The target is a bacterial protein containing a dinitrogenase iron-molybdenum cofactor biosynthesis domain; the sequence shown may cover just one domain. Its site combines strand, helix and loop residues, many of them hydrophobic, with several aspartates among them.

Target sequence: MRKEKIAVPTNNPGGLAAERSDHFGHCDTYTVVDIVDGVIARTETANNNGHEEGGCLVPVRKLGELGVEAILVGGIGTRPLQGFAEQGIEVFFAPKALFPDAGSAVDGLLPSKFTVSV

The starting binder, an antibody Fv: VH: QVQLQESGPGLVKPSETLSLTCAVSGYSISSEYLWGWIRQPPGKGLEWIGSIYGGEFIFYNPSLKSRVTISVDTSKNQFSLKLSSVTAADTAVYYCAGMSGGSRGLGNWGQGTLVTVSS VL: QSVLTQPPSVSAAPGQKVTISCSGSSSRYGFPYLSWYQQLPGTAPKKLIYDNNKRASGIPDRFSGSKSGTSATLGITGLQTGDEADYYCGTLEVGPRVVFGGGTKLEIK

Computed backbone of the complex, before any changes:
Amino acid sequence: MRKEKIAVPTNNPGGLAAERSDHFGHCDTYTVVDIVDGVIARTETANNNGHEEGGCLVPVRKLGELGVEAILVGGIGTRPLQGFAEQGIEVFFAPKALFPDAGSAVDGLLPSKFTVSV
Amino acid sequence: QVQLQESGPGLVKPSETLSLTCAVSGYSISSEYLWGWIRQPPGKGLEWIGSIYGGEFIFYNPSLKSRVTISVDTSKNQFSLKLSSVTAADTAVYYCAGMSGGSRGLGNWGQGTLVTVSS
Amino acid sequence: QSVLTQPPSVSAAPGQKVTISCSGSSSRYGFPYLSWYQQLPGTAPKKLIYDNNKRASGIPDRFSGSKSGTSATLGITGLQTGDEADYYCGTLEVGPRVVFGGGTKLEIK
Repeated sequence: MRKEKIAVPTNNPGGLAAERSDHFGHCDTYTVVDIVDGVIARTETANNNGHEEGGCLVPVRKLGELGVEAILVGGIGTRPLQGFAEQGIEVFFAPKALFPDAGSAVDGLLPSKFTVSV
Repeated sequence: QVQLQESGPGLVKPSETLSLTCAVSGYSISSEYLWGWIRQPPGKGLEWIGSIYGGEFIFYNPSLKSRVTISVDTSKNQFSLKLSSVTAADTAVYYCAGMSGGSRGLGNWGQGTLVTVSS
Repeated sequence: QSVLTQPPSVSAAPGQKVTISCSGSSSRYGFPYLSWYQQLPGTAPKKLIYDNNKRASGIPDRFSGSKSGTSATLGITGLQTGDEADYYCGTLEVGPRVVFGGGTKLEIK
């Protein structure tokens, strides 16, 4: 059984149909998706109380505390990228123009991340 | 209408660096497009080499990543491919291509340029 | 990364119908954002279908795409001799990266 927790920065109200945020750390919410054996098992939202100016590492710590293993971003700077690496969080680039909502971004990740041999 | 044109030497010696440029017209390379390099060995299929998004973010096929560099020159509206340490296996037609977020698939292709790796 | 498998060739007579399959090795997730390309001899590929089943601009409705699970199909009806070409499926994945199938040669006999 493979379990994975993936974060997607989203605009309010969050969820799989929510529009992606322009910024990984200045988003309204994180749509947090639990994957079990390559299937979306649960979706929840986590309010981003820390989208204050200058606080790009606060979201990195928060996502680490939530047990997030991967994040889908439309863009990210060097310092937060390094912070995610230190937390063991994989960063995947999903341009908003190509993957406009959280669901499309998750759908675009799963084949490359979860190849299942049977 | 978006147009792409490859240019560069058609003959490269083994162990040297293959170098190509794609000129983009009719649209800004810094736009929300994915601009890519694809190659096709004679009589064989298509292989994605790598791409650039929005004139800024660069991504490589993992199988080629150690030998590939893609770069952009926004002032000339061009992006380039360098492939180092070439062998005969790198002989192929090289295409540049682009896709927009409105239609996910490579909708704009250059005409292709044959690069032969030979002594 | 996905692996896309296509039959190496298919053949049909003018006026007939043909289907070309594309199968993924990732059995659980299918193919996000599948596209189909036509490559006429000596030319660059041309996009026929994007987002699984949407025709690109200028593509006649005798070309159609469908997807079910990890399998996708390009359908071509009313076959013409000018349809003789290589056909590729392709998918867009997060990375972003593009993956192509091995290609299918369509012979019109």

Numbering runs sequentially along each chain. All structures and binding changes are computed by a model that predicts and assesses each variant's interface, and none is measured.

Problem. Heavy-chain Phe57 rests against target Phe93, while heavy-chain Ser100 only grazes target Leu98. What does F57M/S100A do?

Solution. Predicted binding is about the same, so the starting design remains the current lead. Methionine keeps the Phe93 contact and alanine makes no lasting one, suggesting that position 57 can manage without a ring.

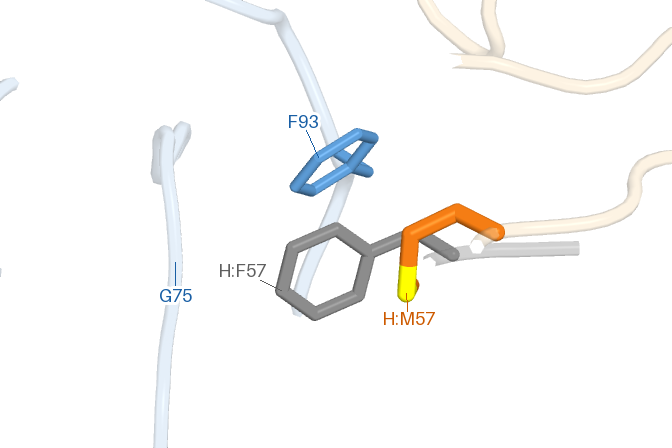
Heavy-chain F57M near target Gly75 and Phe93, with the old side chain gray, the new one orange and target residues blue. These views use one predicted model apiece and draw its polar contacts as dashes; some don't hold up in repeat predictions, and the text doesn't count them.

Problem. Heavy-chain Gly101 brushes target Ala97 and Leu98. How does G101S fare?

Solution. It is expected to make little difference and is not kept. Serine settles against Ala97, apparently too small a gain to matter.

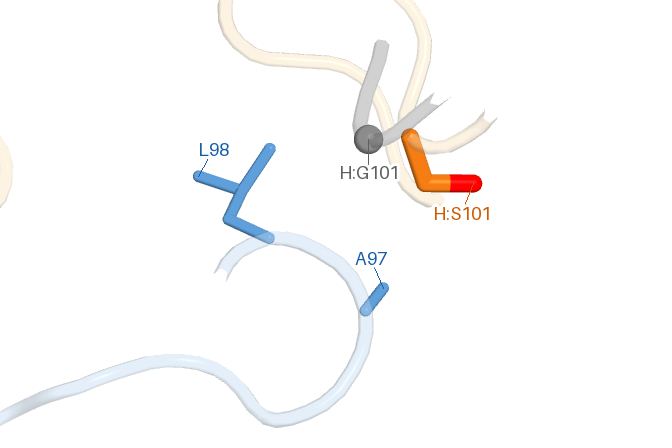
Heavy-chain G101S beside target Ala97 and Leu98.

Problem. Light-chain Tyr29 touches target Gly38, Leu110 and Phe114, and light-chain Pro96 meets target Phe93, Pro95 and Leu98. What follows from Y29Q/P96F?

Solution. The pair is predicted to weaken binding greatly and is dropped. The variant cannot be placed reliably on the target. Losing one aromatic ring or crowding in another could be responsible.

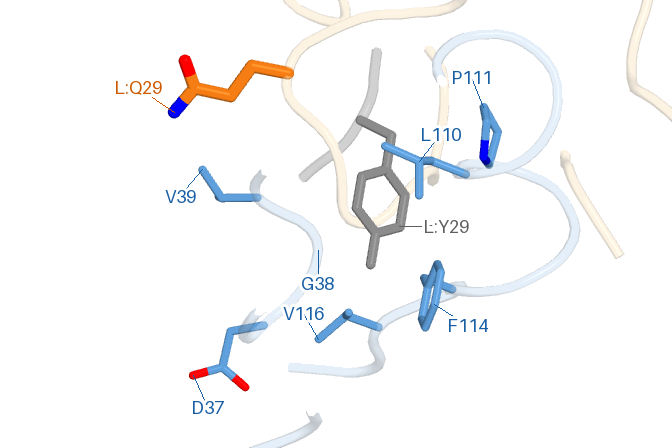
Light-chain Y29Q, overlaid on the earlier pose, near target Gly38, Leu110 and Phe114.

Problem. Heavy-chain Leu34 contacts target Leu98. What if heavy-chain L34F is combined with light-chain Y29F, at the tyrosine touching target Gly38, Leu110 and Phe114?

Solution. This is expected to hurt, and the current lead stands. Heavy-chain Phe34 only skims target Leu98, while light-chain Phe29 loses the tyrosine's partners and just reaches target Asp107. Looser packing at either position may explain the loss.

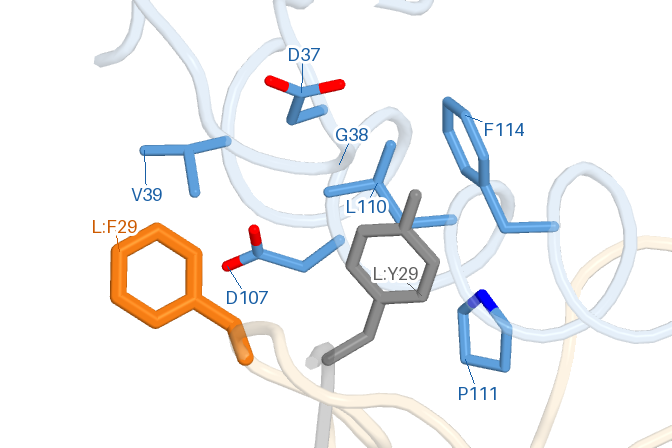
Light-chain Y29F with target Gly38, Asp107, Leu110 and Phe114.

Problem. Heavy-chain Tyr53 lies against target Phe93, Pro95 and Leu98, and light-chain Tyr33 against target Phe99 and Ser104. How does heavy-chain Y53L with light-chain Y33M compare?

Solution. Predicted binding is much weaker, and neither mutation is kept. No dependable arrangement of the complex emerges. At least one tyrosine probably supplies something, perhaps a broad flat face, that its hydrophobic replacement lacks.

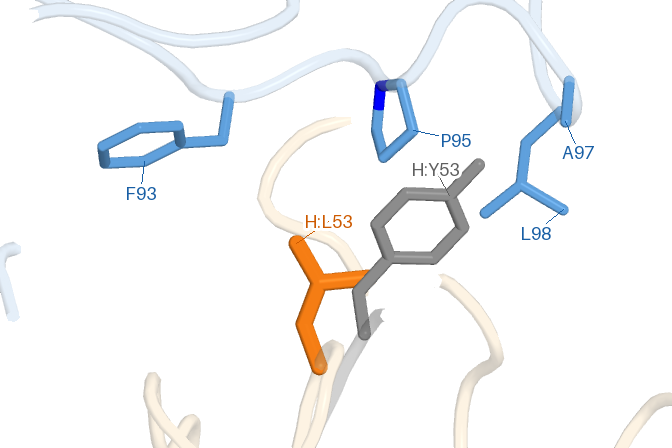
Heavy-chain Y53L near target Phe93, Pro95 and Leu98.

Problem. Heavy-chain Arg104 leans on target Leu98 and hydrogen-bonds to its backbone. What does R104V do?

Solution. It is expected to hurt badly and is discarded. The binder's placement becomes uncertain. Valine's short side chain cannot donate a hydrogen bond, so arginine's reach and polar tip likely help anchor the complex.

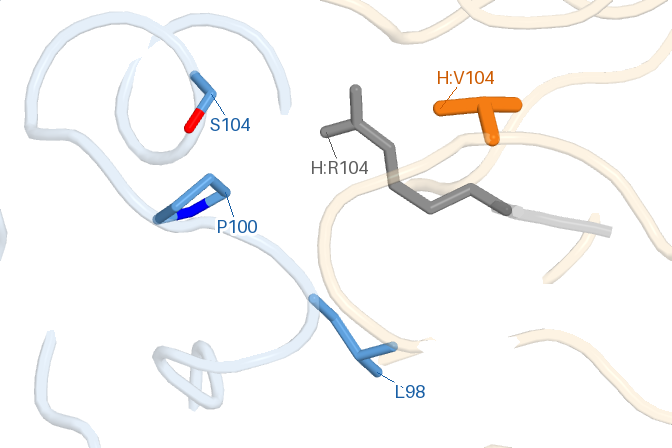
Heavy-chain R104V with target Leu98, Pro100 and Ser104.

Problem. Light-chain Glu93, in CDR-L3, makes glancing contact with target Phe99, Gly108, Pro111 and Ser112. What comes of E93K?

Solution. It is predicted to strengthen binding, and this variant becomes the current lead. Lysine hydrogen-bonds to the backbone of target Asp107 and lies against target Gly108. Unlike glutamate, it can donate to a backbone carbonyl, and its charge may suit the nearby aspartate. The binder also shifts: light-chain Tyr33 trades target Phe99 for Pro100, light-chain Tyr29 leaves target Leu110, and heavy-chain Glu32 eases off target Ala97.

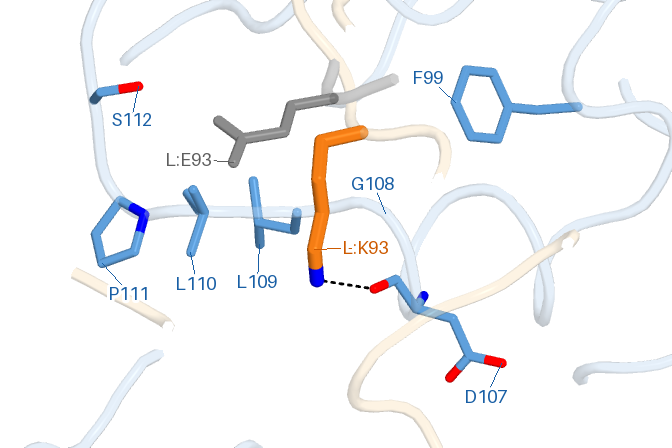
Light-chain E93K beside target Asp107, Gly108 and Pro111.

Problem. Heavy-chain Ile58, in CDR-H2, has no persistent contact with the target. How does I58S fare?

Solution. Binding is predicted to weaken, so isoleucine stays. Serine makes no lasting contact either, but elsewhere contacts rearrange and light-chain Lys93 loses its bond to target Asp107. The effect seems indirect; perhaps isoleucine supports the neighboring heavy-chain Phe57 and Phe59.

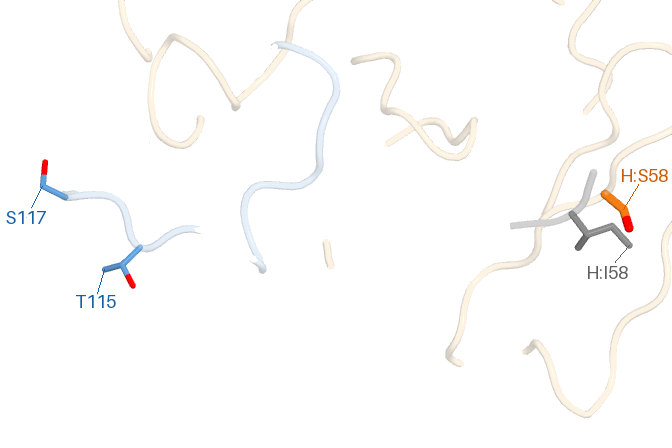
Heavy-chain I58S with target Thr115 and Ser117.

Problem. Heavy-chain Glu32 now only grazes target Ala97. What happens with E32V?

Solution. The mutation is expected to hurt and is left behind. Valine has no stable target partner, although heavy-chain Tyr33 picks up target Ala97 and Leu98. These contacts do not readily explain the result.

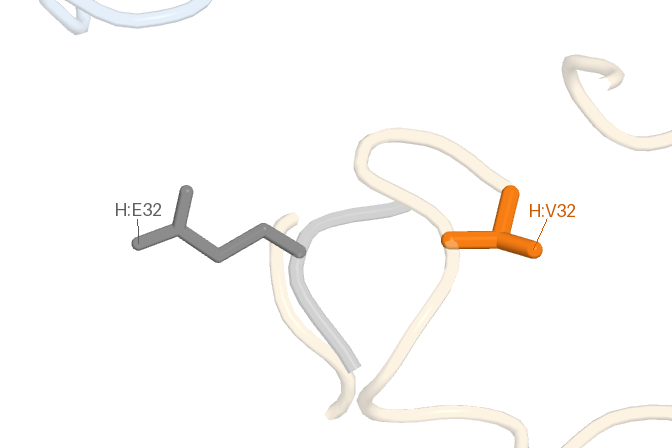
Heavy-chain E32V, with the old binder overlaid on the new pose and no target residue close enough to draw.

Problem. Light-chain Tyr33 sits against target Pro100 and Ser104. What is the effect of Y33R?

Solution. Predicted binding weakens sharply, so tyrosine is retained. Arginine merely brushes target Pro100 and Asp101, the binder moves, and light-chain Pro32 loses target Gly108. The ring's packing appears more valuable than a positive charge near that aspartate.

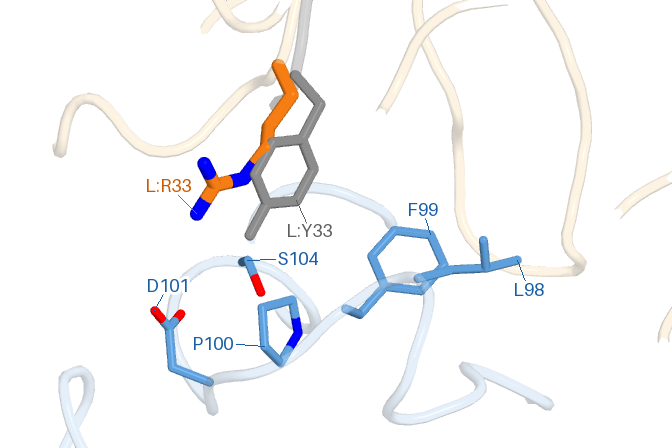
Light-chain Y33R near target Pro100, Asp101 and Ser104.

Problem. Light-chain Arg28 now has no regular target partner, while light-chain Gly95 shares a backbone-to-backbone hydrogen bond with target Phe93. What does R28N/G95Q do?

Solution. The pair is expected to help and joins the current lead. Light-chain Gln95 preserves the backbone bond and adds packing against target Phe92 and Phe114, whereas light-chain Asn28 makes no lasting contact. Among other adjustments, light-chain Tyr29 gains target Ile35 and Leu109. Glutamine plausibly fills space that glycine leaves empty, but neither mutation is tested alone.

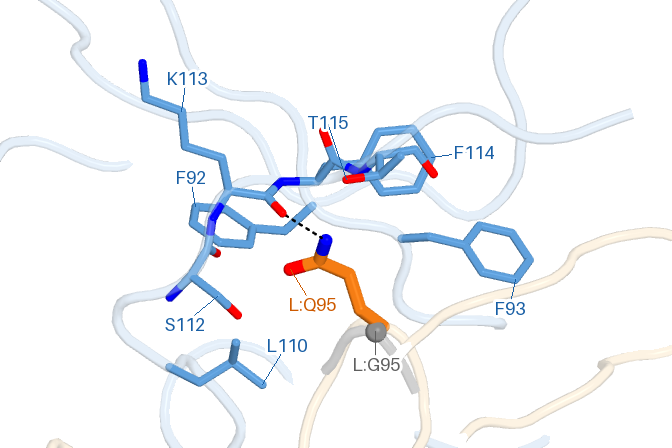
Light-chain G95Q beside target Phe92, Phe93 and Phe114.

Problem. Heavy-chain Met99 currently lacks a consistent target contact, and light-chain Pro96 touches target Phe93, Pro95 and Leu98. How does heavy-chain M99Q with light-chain P96L compare?

Solution. Together they are predicted to strengthen binding, and both are carried forward. The glutamine skims target Leu98, while the leucine keeps target Phe93 and Pro95. As the binder repositions, heavy-chain Arg104 moves its hydrogen bond from the backbone of target Leu98 to that of Ala97 and meets target Pro100. Light-chain Asn28 now bonds to the backbone of target Asp37. The gain may come from this overall reseating and cannot be assigned to one mutation.

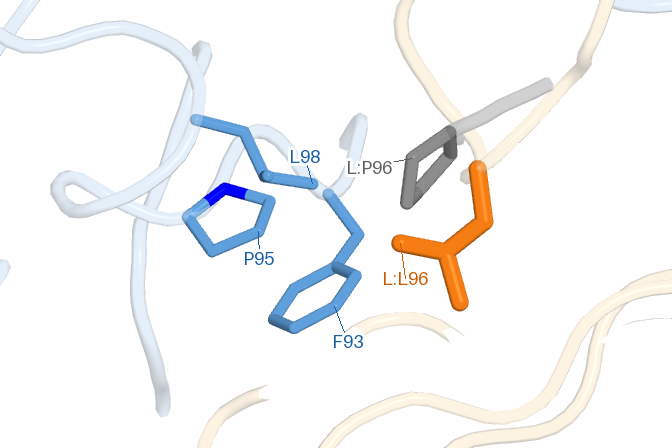
Light-chain P96L with target Phe93, Pro95 and Leu98.

Problem. Light-chain Gly30 forms a backbone-to-backbone hydrogen bond with target Leu110, and light-chain Leu96 contacts target Phe93 and Pro95. What follows from G30V/L96P?

Solution. This variant is expected to hurt and is set aside. Valine touches target Asp107 and Leu110 but lacks glycine's bond. Proline regains target Leu98, while light-chain Gln95 loses its side-chain bond to target Phe93. The lost hydrogen bonds may outweigh the added packing, though either mutation could be responsible.

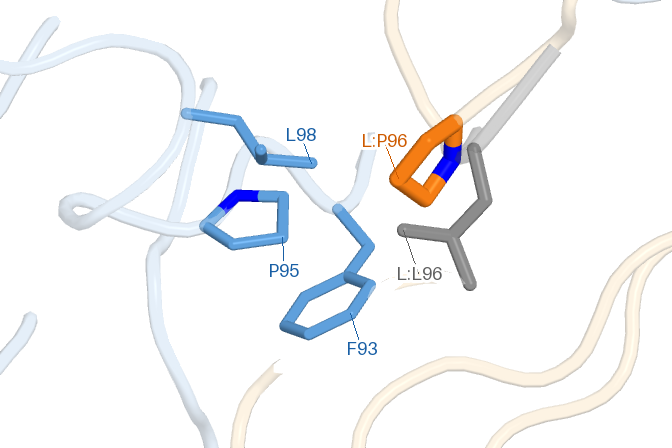
Light-chain L96P with target Phe93, Pro95 and Leu98.

Problem. Light-chain Val94 nestles among target Phe92, Gly108, Leu109 and Val116, its backbone bonded to that of Gly108. How does V94N fare?

Solution. Much weaker binding is predicted, and valine stays. Asparagine holds the backbone bond but loses target Phe92 and Val116. Heavy-chain Arg104 and light-chain Asn28 also lose their hydrogen bonds to the target. A polar amide is probably a poor match for this hydrophobic pocket.

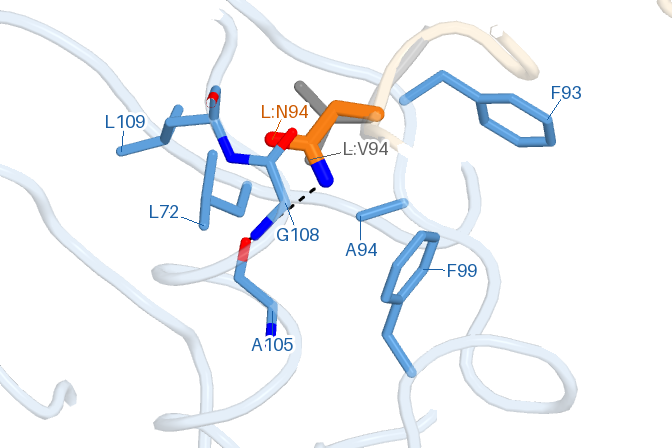
Light-chain V94N near target Ala94, Gly108 and Leu109.

Problem. Light-chain Gln95 touches target Phe92 and Val116, and bonds to the backbone of target Phe93 through both its backbone and side chain. What does Q95F do?

Solution. It is expected to hurt greatly, leaving the current lead unchanged. Phenylalanine contacts target Phe92, Phe93 and Val118 and keeps the backbone pairing, but cannot make the side-chain bond. That loss, or the ring's bulk, likely accounts for the decline.

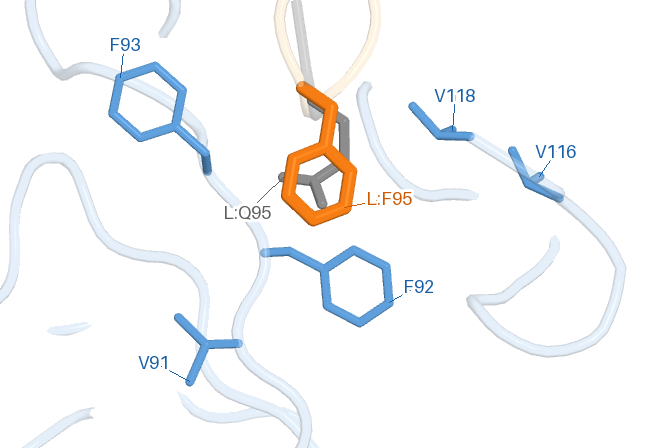
Light-chain Q95F beside target Phe92, Phe93, Val116 and Val118.

Problem. Light-chain Asn28 bonds to the backbone of target Asp37 and touches target Gly38, while light-chain Val94 meets target Phe92, Gly108, Leu109 and Val116. What comes of N28V/V94M?

Solution. The pair is predicted to weaken binding severely and is not adopted. Light-chain Val28 loses the hydrogen bond, and the methionine reaches target Leu72, Ala94 and Ala105 while leaving Val116. Light-chain Tyr29 gains contacts, but heavy-chain Arg104 and light-chain Lys93 lose bonds to target Ala97 and Leu110, respectively. Methionine may be too long for the pocket, though its effect cannot be separated from losing asparagine.

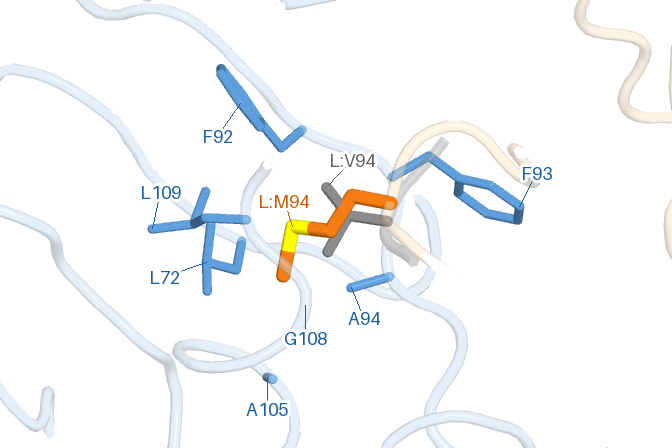
Light-chain V94M among target Leu72, Phe92, Ala105 and Leu109.

The best design overall carries heavy-chain M99Q and light-chain R28N/E93K/G95Q/P96L. It is predicted to bind much more strongly than the start, with a confidently modelled interface.

Final sequence: VH: QVQLQESGPGLVKPSETLSLTCAVSGYSISSEYLWGWIRQPPGKGLEWIGSIYGGEFIFYNPSLKSRVTISVDTSKNQFSLKLSSVTAADTAVYYCAGQSGGSRGLGNWGQGTLVTVSS VL: QSVLTQPPSVSAAPGQKVTISCSGSSSNYGFPYLSWYQQLPGTAPKKLIYDNNKRASGIPDRFSGSKSGTSATLGITGLQTGDEADYYCGTLKVQLRVVFGGGTKLEIK

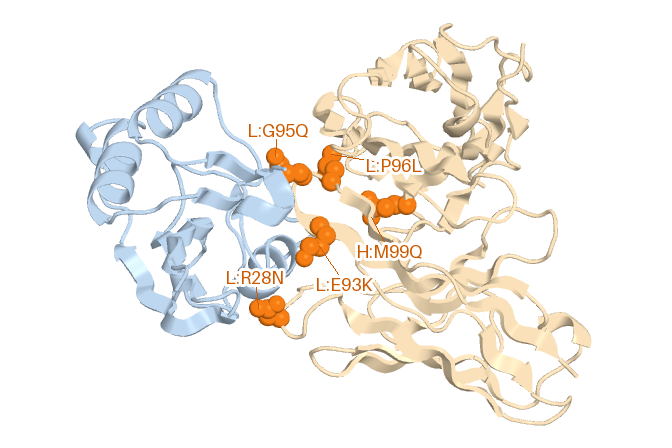
The final complex, with the target pale blue, the binder pale orange and side chains that differ from the start as orange spheres.

Against this target, the predictions favor hydrophobic packing combined with hydrogen bonds to exposed target backbone. CDR-L3 is central. At light-chain 93 they favor a long donor such as lysine, reaching the backbone of target Asp107 and Leu110. Light-chain 94 suits a compact hydrophobic valine, and light-chain 95 a glutamine that packs against target Phe92 while bonding to Phe93. Light-chain Asn28 and Leu96 and heavy-chain Gln99 belong to favorable pairs, though their individual contributions are unresolved.

Around this center, the predictions favor heavy-chain Arg104 reaching the target loop at Ala97 and Leu98, and light-chain Tyr33 lying against target Pro100 and Ser104. Heavy-chain Tyr53, Phe57 and Phe59 cover target Phe93, with methionine apparently tolerated at 57. The changes to avoid are a polar residue in the valine's pocket, nonpolar replacements for side chains that bond to target backbone, and casual substitution of heavy-chain Glu32 or Ile58, which seem to matter despite little direct contact.